Binding this site on Cas2, an archaeal CRISPR-associated endoribonuclease, is a problem of mixed chemistry. Strands bearing aliphatic and aromatic side chains adjoin loops rich in charged and polar groups, so a binder must cover nonpolar surface while replacing the hydrogen bonds of the water it displaces.

Target sequence: MYLIIVYDVGVERLDAVRQYLKTQLTWIQNSVFEGPATPSQLAAIKKTLSELIDKTNDSIIFYILRNKKVMKKKTLGVTKGTISNIL

Starting antibody Fv: VH: EVQLVQSGAEVKKPGASVKVSCKASGYTFLTSTLHWVRQAPGQGLEWMGRILPLFGGTNYAQKFQGRVTMTRDTSISTAYMELSRLRSDDTAVYYCARRPMDYWGQGTLVTVSS VL: QSVLTQPPSVSEAPRQRVTISCSGSSSIGENNPIHWYQQLPGKAPKLLIYYKGLRAAGVSDRFSGSKSGTSASLAISGLQSEDEADYYCAAWDDSLSAVVFGGGTKLTVL

Here is the predicted structure of the unmutated complex.
């Protein structure tokens, strides 16, 4: 499966969520991560995020695609998630 | 300054639909979750759901699943809540509120009467 | 069926201290924060206390929150007539996968 994760998390928890997701998926831009995942990896991501966030005030939305091929991505302007090519 | 300005009061008959708007300014609309909460006369607060405007992803309270639709128009920084098949017990003030529900709209009174 | 239980009303004299309780059912979860809102008559609610007891911006230090397990308290010291309002606790309910509010507490300043 292919995931797109979009989140809105308070500043008190933001760095923890971002650092965790960087270990699991590709950072695309502020509050957006994507990448391939197995069902067991998705379950682990959900569990870990549920422990890191304030579920009342934070929001995480998981878009679960069959595979990357069903997604058509277009970009405009600078892509923030490409820093890895430089470092 | 953060502002959430809602549409005006409405009177509806049972079985109709209502669509309340919430225009946001003073913050980044696309990446900030917006909640909808209602309050019937003389009653407490009731959470209806939330929307993240970037892709329009939503979470609805189970009670409203199938009757509520939350949308947005990102070009005018406006969120919408539509409630269908209205009943008299849907009479309430409807609020939009920004995460962490620190800024609230002024409220929109919806009256459902025959 | 309130998942968060609050007393319907509390009252106290000016300049005194009052506490408002919020008792959560087991579906709240011990790690889910409990938040507090003030609602003046005819007004939208105002965030007072959120997350792990943080005061919202512009909220007087007369207001404080505490939590033990699934139960919480809002304390208001130095009571003033403008503190007369309805107070709501709120939390995430794990079983409902939703935000829930307590039934509210009307504070009267005698």
């Amino acid at each position: 499966m292919y995931l797109i994760i979009v989140y809105d998390v308070g500043v008190e928890r933001l760095d923890a969520v971002r650092q965790y997701l960087k270990t699991q998926l590709t950072w695309i831009q502020n509050s957006v991560f994507e990448g391939p995942a197995t069902p067991s990896q998705l379950a682990a991501i959900k569990k870990t995020l549920s422990e890191l966030i304030d579920k009342t005030n934070d929001s995480i939305i998981f878009y679960i695609l069959r595979n990357k091929k069903v997604m058509k991505k277009k970009t405009l302007g600078v892509t923030k998630g490409t820093i890895s090519n430089i470092l | 300054e953060v502002q959430l300005v809602q549409s005006g009061a409405e009177v509806k008959k049972p079985g109709a639909s209502v669509k309340v708007s919430c225009k946001a300014s003073g913050y980044t609309f696309l990446t900030s979750t917006l909640h909808w909460v209602r309050q019937a006369p003389g009653q407490g607060l009731e959470w209806m759901g939330r929307i993240l405007p970037l892709f329009g992803g939503t979470n609805y309270a189970q009670k409203f699943q199938g009757r509520v639709t939350m949308t947005r128009d990102t070009s005018i920084s406006t969120a919408y809540m539509e409630l269908s098949r209205l009943r008299s017990d849907d009479t309430a003030v409807y609020y939009c509120a920004r995460r962490p529900m620190d800024y609230w709209g002024q409220g929109t009174l919806v009256t459902v009467s025959s | 069926q309130s998942v968060l239980t609050q007393p319907p009303s509390v009252s106290e004299a000016p300049r005194q201290r009052v506490t408002i309780s919020c008792s959560g059912s087991s579906s709240i979860g011990e790690n889910n924060p409990i938040h507090w809102y003030q609602q003046l008559p005819g007004k939208a609610p105002k965030l007072l206390i959120y997350y792990k007891g943080l005061r919202a911006a512009g909220v007087s230090d007369r207001f404080s929150g505490s939590k033990s397990g699934t139960s919480a308290s809002l304390a208001i010291s130095g009571l003033q007539s403008e503190d007369e309002a309805d107070y709501y606790c709120a939390a995430w309910d794990d079983s409902l996968s939703a935000v829930v509010f307590g039934g509210g507490t009307k504070l009267t300043v005698l």

HC and LC denote the binder's heavy and light chains, each numbered sequentially. All structures here are computed, and every effect on binding is a prediction drawn from them rather than a measurement. The starting design, which has no reliably modelled pose, serves as the first lead.

## Candidate 1

With HC Phe55Leu in CDR-H2, the binder is a comparable predicted hit to the starting design. The substitution trades an aromatic ring for a smaller aliphatic group, but neither version docks convincingly, leaving no contacts to interpret. The lead is unchanged.

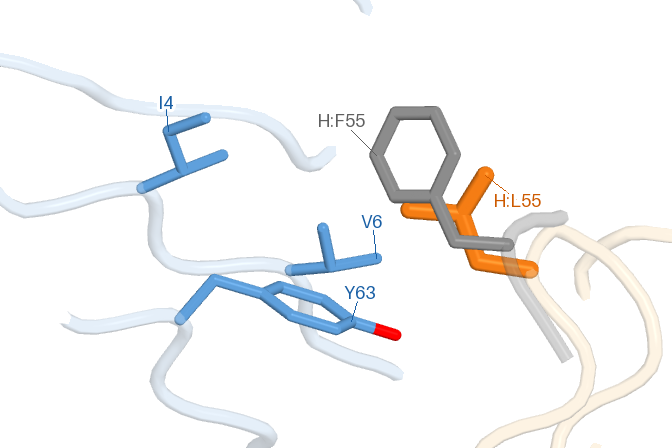
HC Phe55Leu near target Ile4, Val6 and Tyr63, with the old side chain gray, the new one orange and target residues blue, as in all close-ups. Only one of the repeated predictions is pictured each time, with dashes for its possible hydrogen bonds; the description keeps to bonds found in a majority of the models.

## Candidate 2

Given LC Pro33His in CDR-L1 and LC Asp94Glu in CDR-L3, affinity will probably increase greatly. A defined pose emerges: LC His33 rests against target Asp54 and makes a backbone hydrogen bond to target Thr56, while LC Glu94 forms a salt bridge with target Lys55. Replacing proline frees a backbone NH, and glutamate lengthens the acid's reach. Either could help, and both are carried forward.

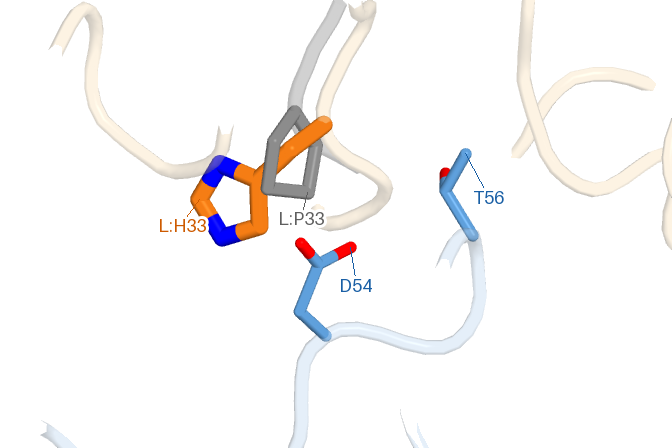
LC Pro33His with target Asp54 and Thr56.

## Candidate 3

Carrying LC Tyr50Phe in the framework and LC Tyr51Lys in CDR-L2, the binder is expected to attach far less firmly than the current lead. LC Tyr50 hydrogen-bonds to target Glu12, and LC Tyr51 lies against target Glu12, Arg13 and Asp54. The substitutions remove a hydroxyl and a broad ring, respectively, and the pose becomes uncertain. The pair is discarded, with neither separately implicated.

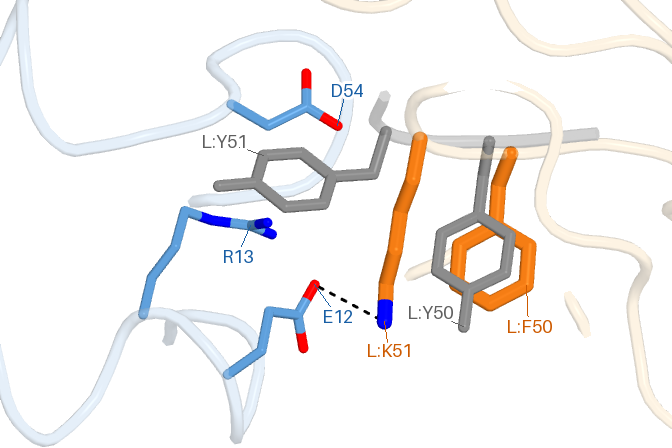
LC Tyr50Phe and Tyr51Lys with target Glu12, Arg13 and Asp54.

## Candidate 4

The binder is changed by LC Tyr50Asp alone, and severe impairment of binding is predicted. No dependable pose remains. Aspartate gives up the ring and the hydroxyl that bonds to target Glu12, and plausibly introduces repulsion near that acid and target Asp54. Tyrosine stays.

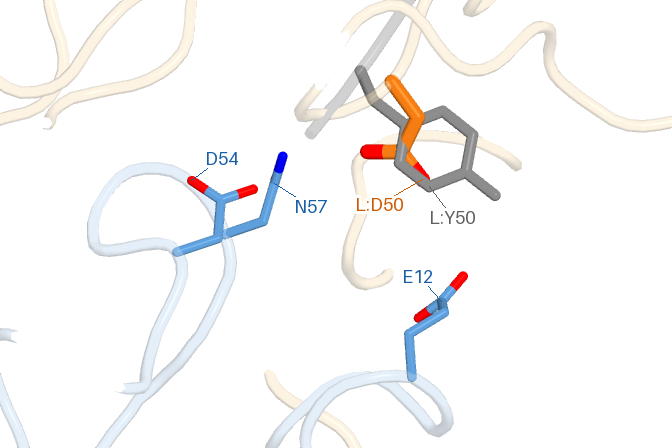
LC Tyr50Asp with target Glu12, Asp54 and Asn57.

## Candidate 5

With LC Leu54Arg in CDR-L2 and LC Glu94Asp, predicted binding holds steady. Arginine preserves leucine's packing against target Glu12 and adds a salt bridge to it, while the shorter LC Asp94 still pairs with target Lys55. The added ion pair brings no evident net benefit, perhaps because desolvation offsets it. Neither substitution is adopted.

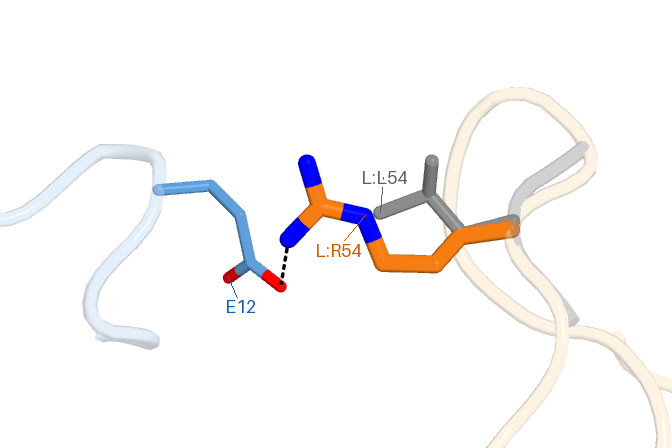
LC Leu54Arg with target Glu12.

## Candidate 6

HC Arg99Leu, in CDR-H3, gives a much weaker predicted hit than the current lead. The arginine contacts target Asp8 and Asn57 and forms a salt bridge with Asp8, although it sits close to the like charge of target Arg13. With leucine, the binder cannot be placed reliably, suggesting that these polar surroundings need a side chain capable of hydrogen bonding. The candidate is rejected.

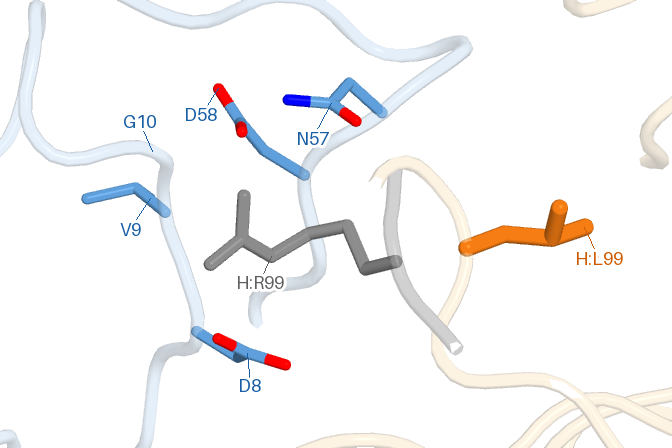
HC Arg99Leu with target Asp8, Val9, Gly10, Asn57 and Asp58.

## Candidate 7

Given HC Leu54Phe in CDR-H2 and LC Tyr51Ala, affinity will probably decrease. Phenylalanine extends leucine's contact with target Val6 to Gln29 and Val32. Alanine, however, only grazes target Glu12 and Asp54 and loses Arg13.

Elsewhere, LC Asn32 gains contacts with target Lys55, and LC His33 a backbone bond to target Asp54. HC Leu52 leaves target Asp8, and the hydrogen bonds from LC His35 to target Asp54 and LC Tyr50 to target Glu12 disappear. Losing the tyrosine ring may outweigh the gains, though its effect is not isolated. The current lead stands.

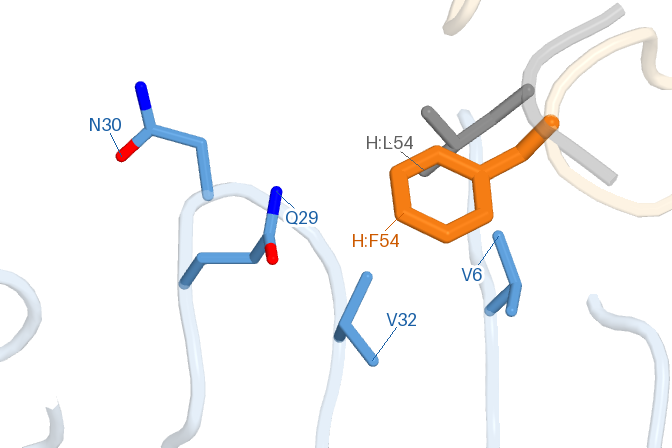
HC Leu54Phe with target Val6, Gln29, Asn30 and Val32.

## Candidate 8

Carrying HC Phe55Val and, in CDR-L1, LC His35Phe, the binder is predicted to attach much less firmly. In the current lead, HC Phe55 covers target Val6 and Tyr63, while LC His35 hydrogen-bonds to target Asp54 and touches Thr56 and Asn57. Reduced nonpolar reach at the first position or lost polarity at the second could explain why the pose no longer resolves. Both are dropped.

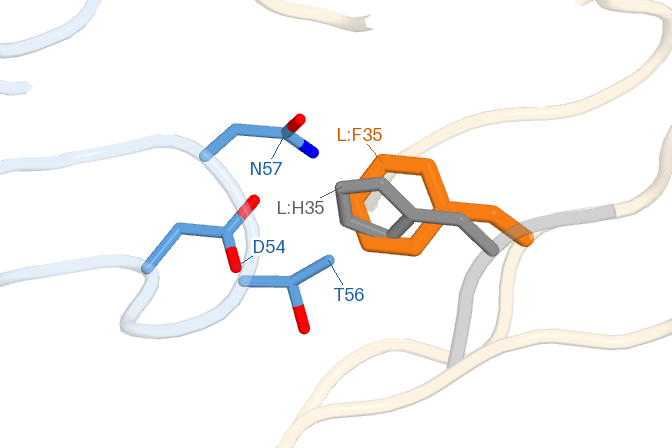
LC His35Phe with target Asp54, Thr56 and Asn57.

## Candidate 9

The substitutions are HC Thr33Arg in CDR-H1 and LC Trp92Asp in CDR-L3, and the expected result is heavily impaired binding. HC Thr33 bonds to target Asp8 through both backbone and side chain and abuts Ser59. LC Trp92 lies against target Lys55 and makes a backbone bond to Thr56. Although the new charges look complementary, no credible complex is obtained. Arginine may crowd a close fit, or aspartate may supply too little surface. Neither is retained.

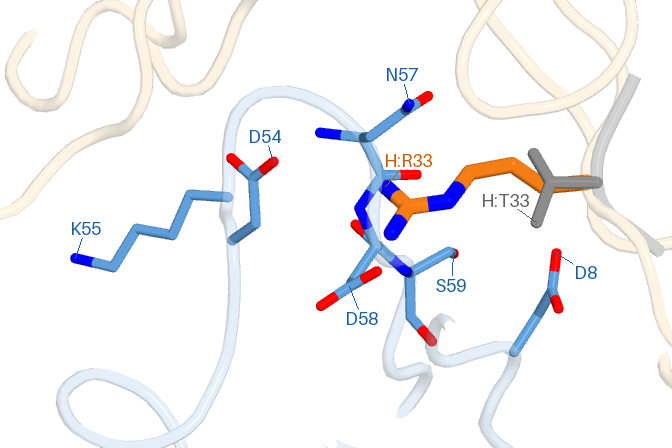
HC Thr33Arg, laid onto the earlier design's pose, with target Asp8, Asp54, Lys55, Asn57, Asp58 and Ser59.

## Candidate 10

With HC Gly57Leu in CDR-H2 and HC Pro100Asn in CDR-H3, predicted binding weakens sharply. The glycine only brushes target Ile61 and Tyr63, and the proline sits against target Asn57. The variant's placement is uncertain. Both original residues have distinctive backbone preferences, so altered loop shape is a possible cause, and both are kept.

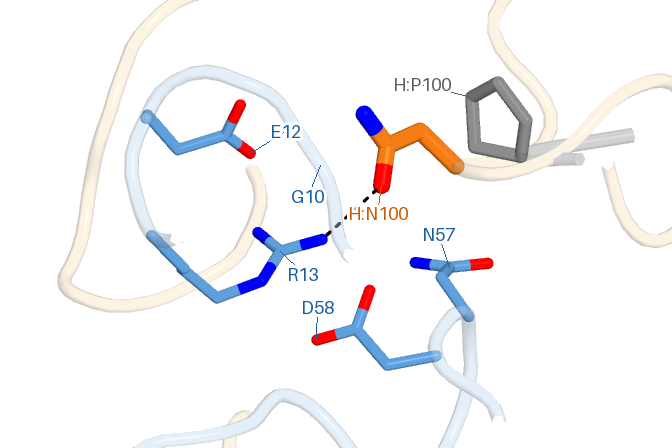
HC Pro100Asn with target Gly10, Glu12, Arg13, Asn57 and Asp58.

## Candidate 11

With HC Gly56Asp in CDR-H2, the binder is a far weaker predicted hit and lacks a trustworthy pose. The glycine's marginal contact with target Tyr63 does not explain so large an effect. The loop may need a backbone conformation that favors glycine. The current lead is retained.

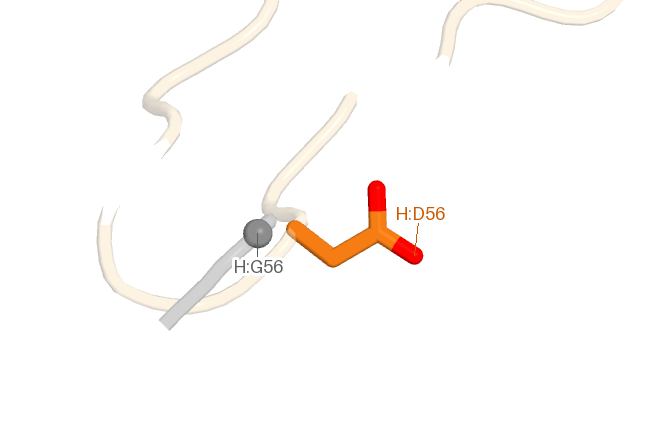
HC Gly56Asp, with no target residue close enough to be drawn.

## Candidate 12

Given HC Arg50Tyr in CDR-H2 and HC Arg99Gln, affinity will probably increase. At HC position 50, a hydrogen bond to the target Asp58 backbone gives way to packing on target Ser59 and Ile61. HC Gln99 surrenders the salt bridge but bonds to the backbones of target Asp8 and Asn57 and the side chains of Asp8 and Ser59, while touching Asn57 and Asp58. A neutral amide can both donate and accept hydrogen bonds, and it avoids repulsion from target Arg13.

HC Thr33 switches its side-chain bond from target Asp8 to Ser59, and LC Asn32 engages target Lys55. HC Leu52 loses target Asp8, and LC His35 its bond to target Asp54. The gain belongs to the pair, and this candidate becomes the current lead.

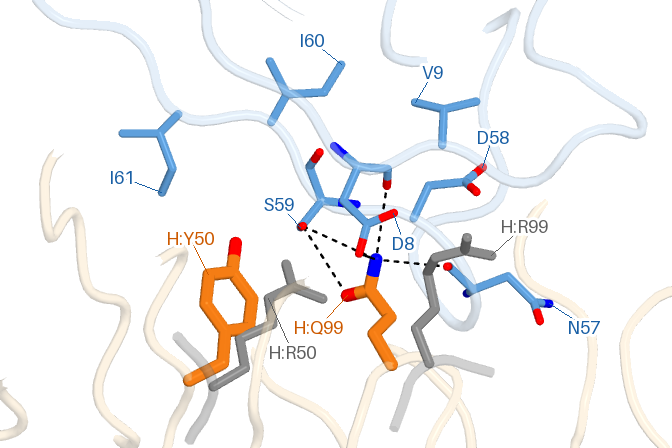
HC Arg50Tyr and Arg99Gln with target Asp8, Val9 and Asn57 through Ile61.

## Candidate 13

Carrying LC Asn31Asp and LC His33Pro, both in CDR-L1, the binder is expected to attach far less firmly. LC Asn31 bonds to the target Glu51 backbone, and LC His33 uses its own backbone to bond to target Asp54 and Thr56, with its ring also engaging Asp54. Aspartate lacks the side-chain donor and proline the backbone NH, so either could account for the loss of a defined pose. Both are rejected.

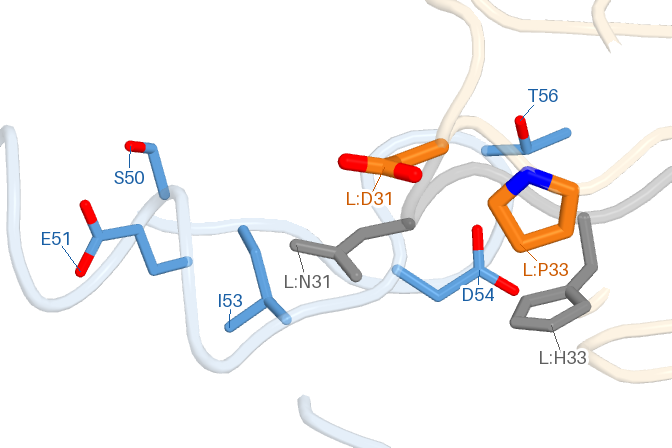
LC Asn31Asp and His33Pro with target Ser50, Glu51, Ile53, Asp54 and Thr56.

## Candidate 14

The binder is changed by LC His35Asn, and enhanced binding is predicted. Like histidine, asparagine touches target Thr56 and hydrogen-bonds to target Asn57, but it no longer packs against the latter. LC Tyr50 now does so, and LC Leu54 gains contact with target Glu12. The smaller polar residue may let its neighbors settle closer. This candidate becomes the current lead.

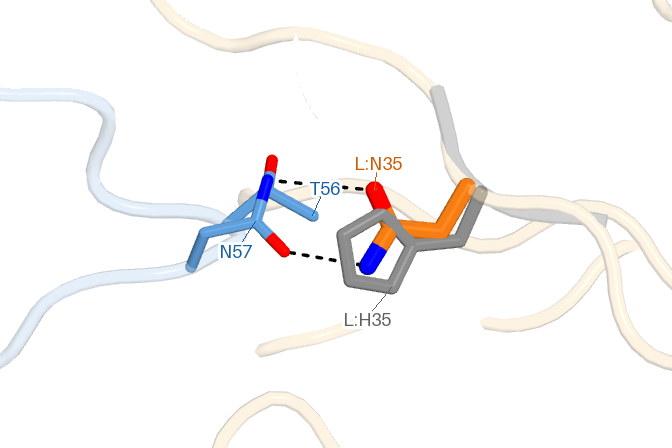
LC His35Asn with target Thr56 and Asn57.

## Candidate 15

With HC Phe55Leu and LC Glu94Asp, predicted binding is essentially unchanged. Leucine keeps target Val6 and Tyr63 but loses Ile4, and aspartate keeps the salt bridge to target Lys55 without glutamate's packing. Target Thr56 gains contact with LC Trp92 and loses it with LC Asn35. These conservative substitutions appear tolerable together, but the current lead stays.

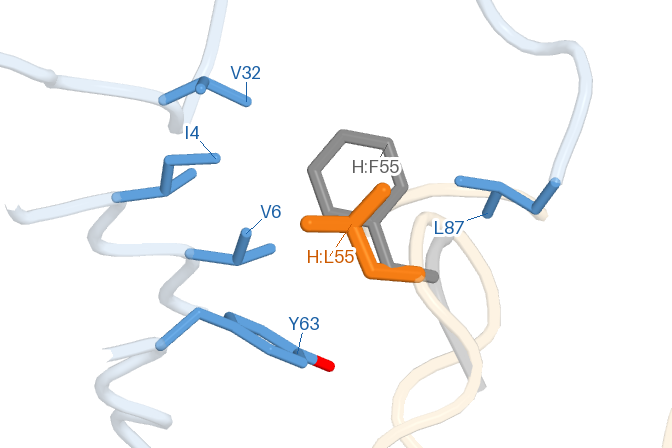
HC Phe55Leu with target Ile4, Val6, Val32, Tyr63 and Leu87.

## Final design and site preferences

Candidate 14 is the best overall, with a confidently modelled interface and far better predicted binding than the starting design. It carries HC Arg50Tyr and Arg99Gln, and LC Pro33His, His35Asn and Asp94Glu.

Final sequence: VH: EVQLVQSGAEVKKPGASVKVSCKASGYTFLTSTLHWVRQAPGQGLEWMGYILPLFGGTNYAQKFQGRVTMTRDTSISTAYMELSRLRSDDTAVYYCARQPMDYWGQGTLVTVSS VL: QSVLTQPPSVSEAPRQRVTISCSGSSSIGENNHINWYQQLPGKAPKLLIYYKGLRAAGVSDRFSGSKSGTSASLAISGLQSEDEADYYCAAWDESLSAVVFGGGTKLTVL

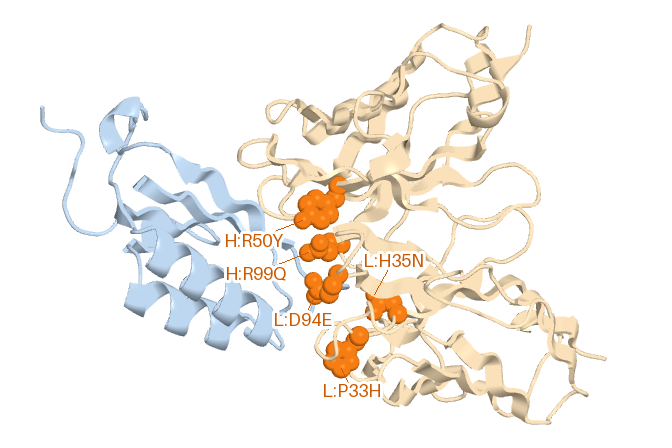
The whole final complex, with the target pale blue, the binder pale orange and side chains that differ from the start as orange spheres.

On the target's strands, the predictions favor nonpolar cover. HC Leu52, Leu54 and Phe55 converge on target Val6 and together reach Ile4, Tyr7, Ile61 and Tyr63, with leucine also tolerated at HC position 55. HC Tyr50 lies against target Ser59.

Around target Asp8 and the stretch from Asp54 to Ser59, they favor neutral hydrogen-bonding residues: HC Thr33 and Gln99, and LC Asn32, His33 and Asn35. LC Tyr50 and Tyr51 supply aromatic surface against target Asn57, Glu12, Arg13 and Asp54. Target Lys55 is met by LC Trp92 and an acid of either length at LC position 94.

The clearest predicted liabilities are aspartate at LC position 50 or HC position 56, and leucine at HC position 99. Paired substitutions also caution against proline at LC position 33, removing the rings of LC Tyr51 or Trp92, enlarging HC Thr33, and replacing HC Gly57 or Pro100. Overall, the models favor close fit and satisfied polar groups over added charge.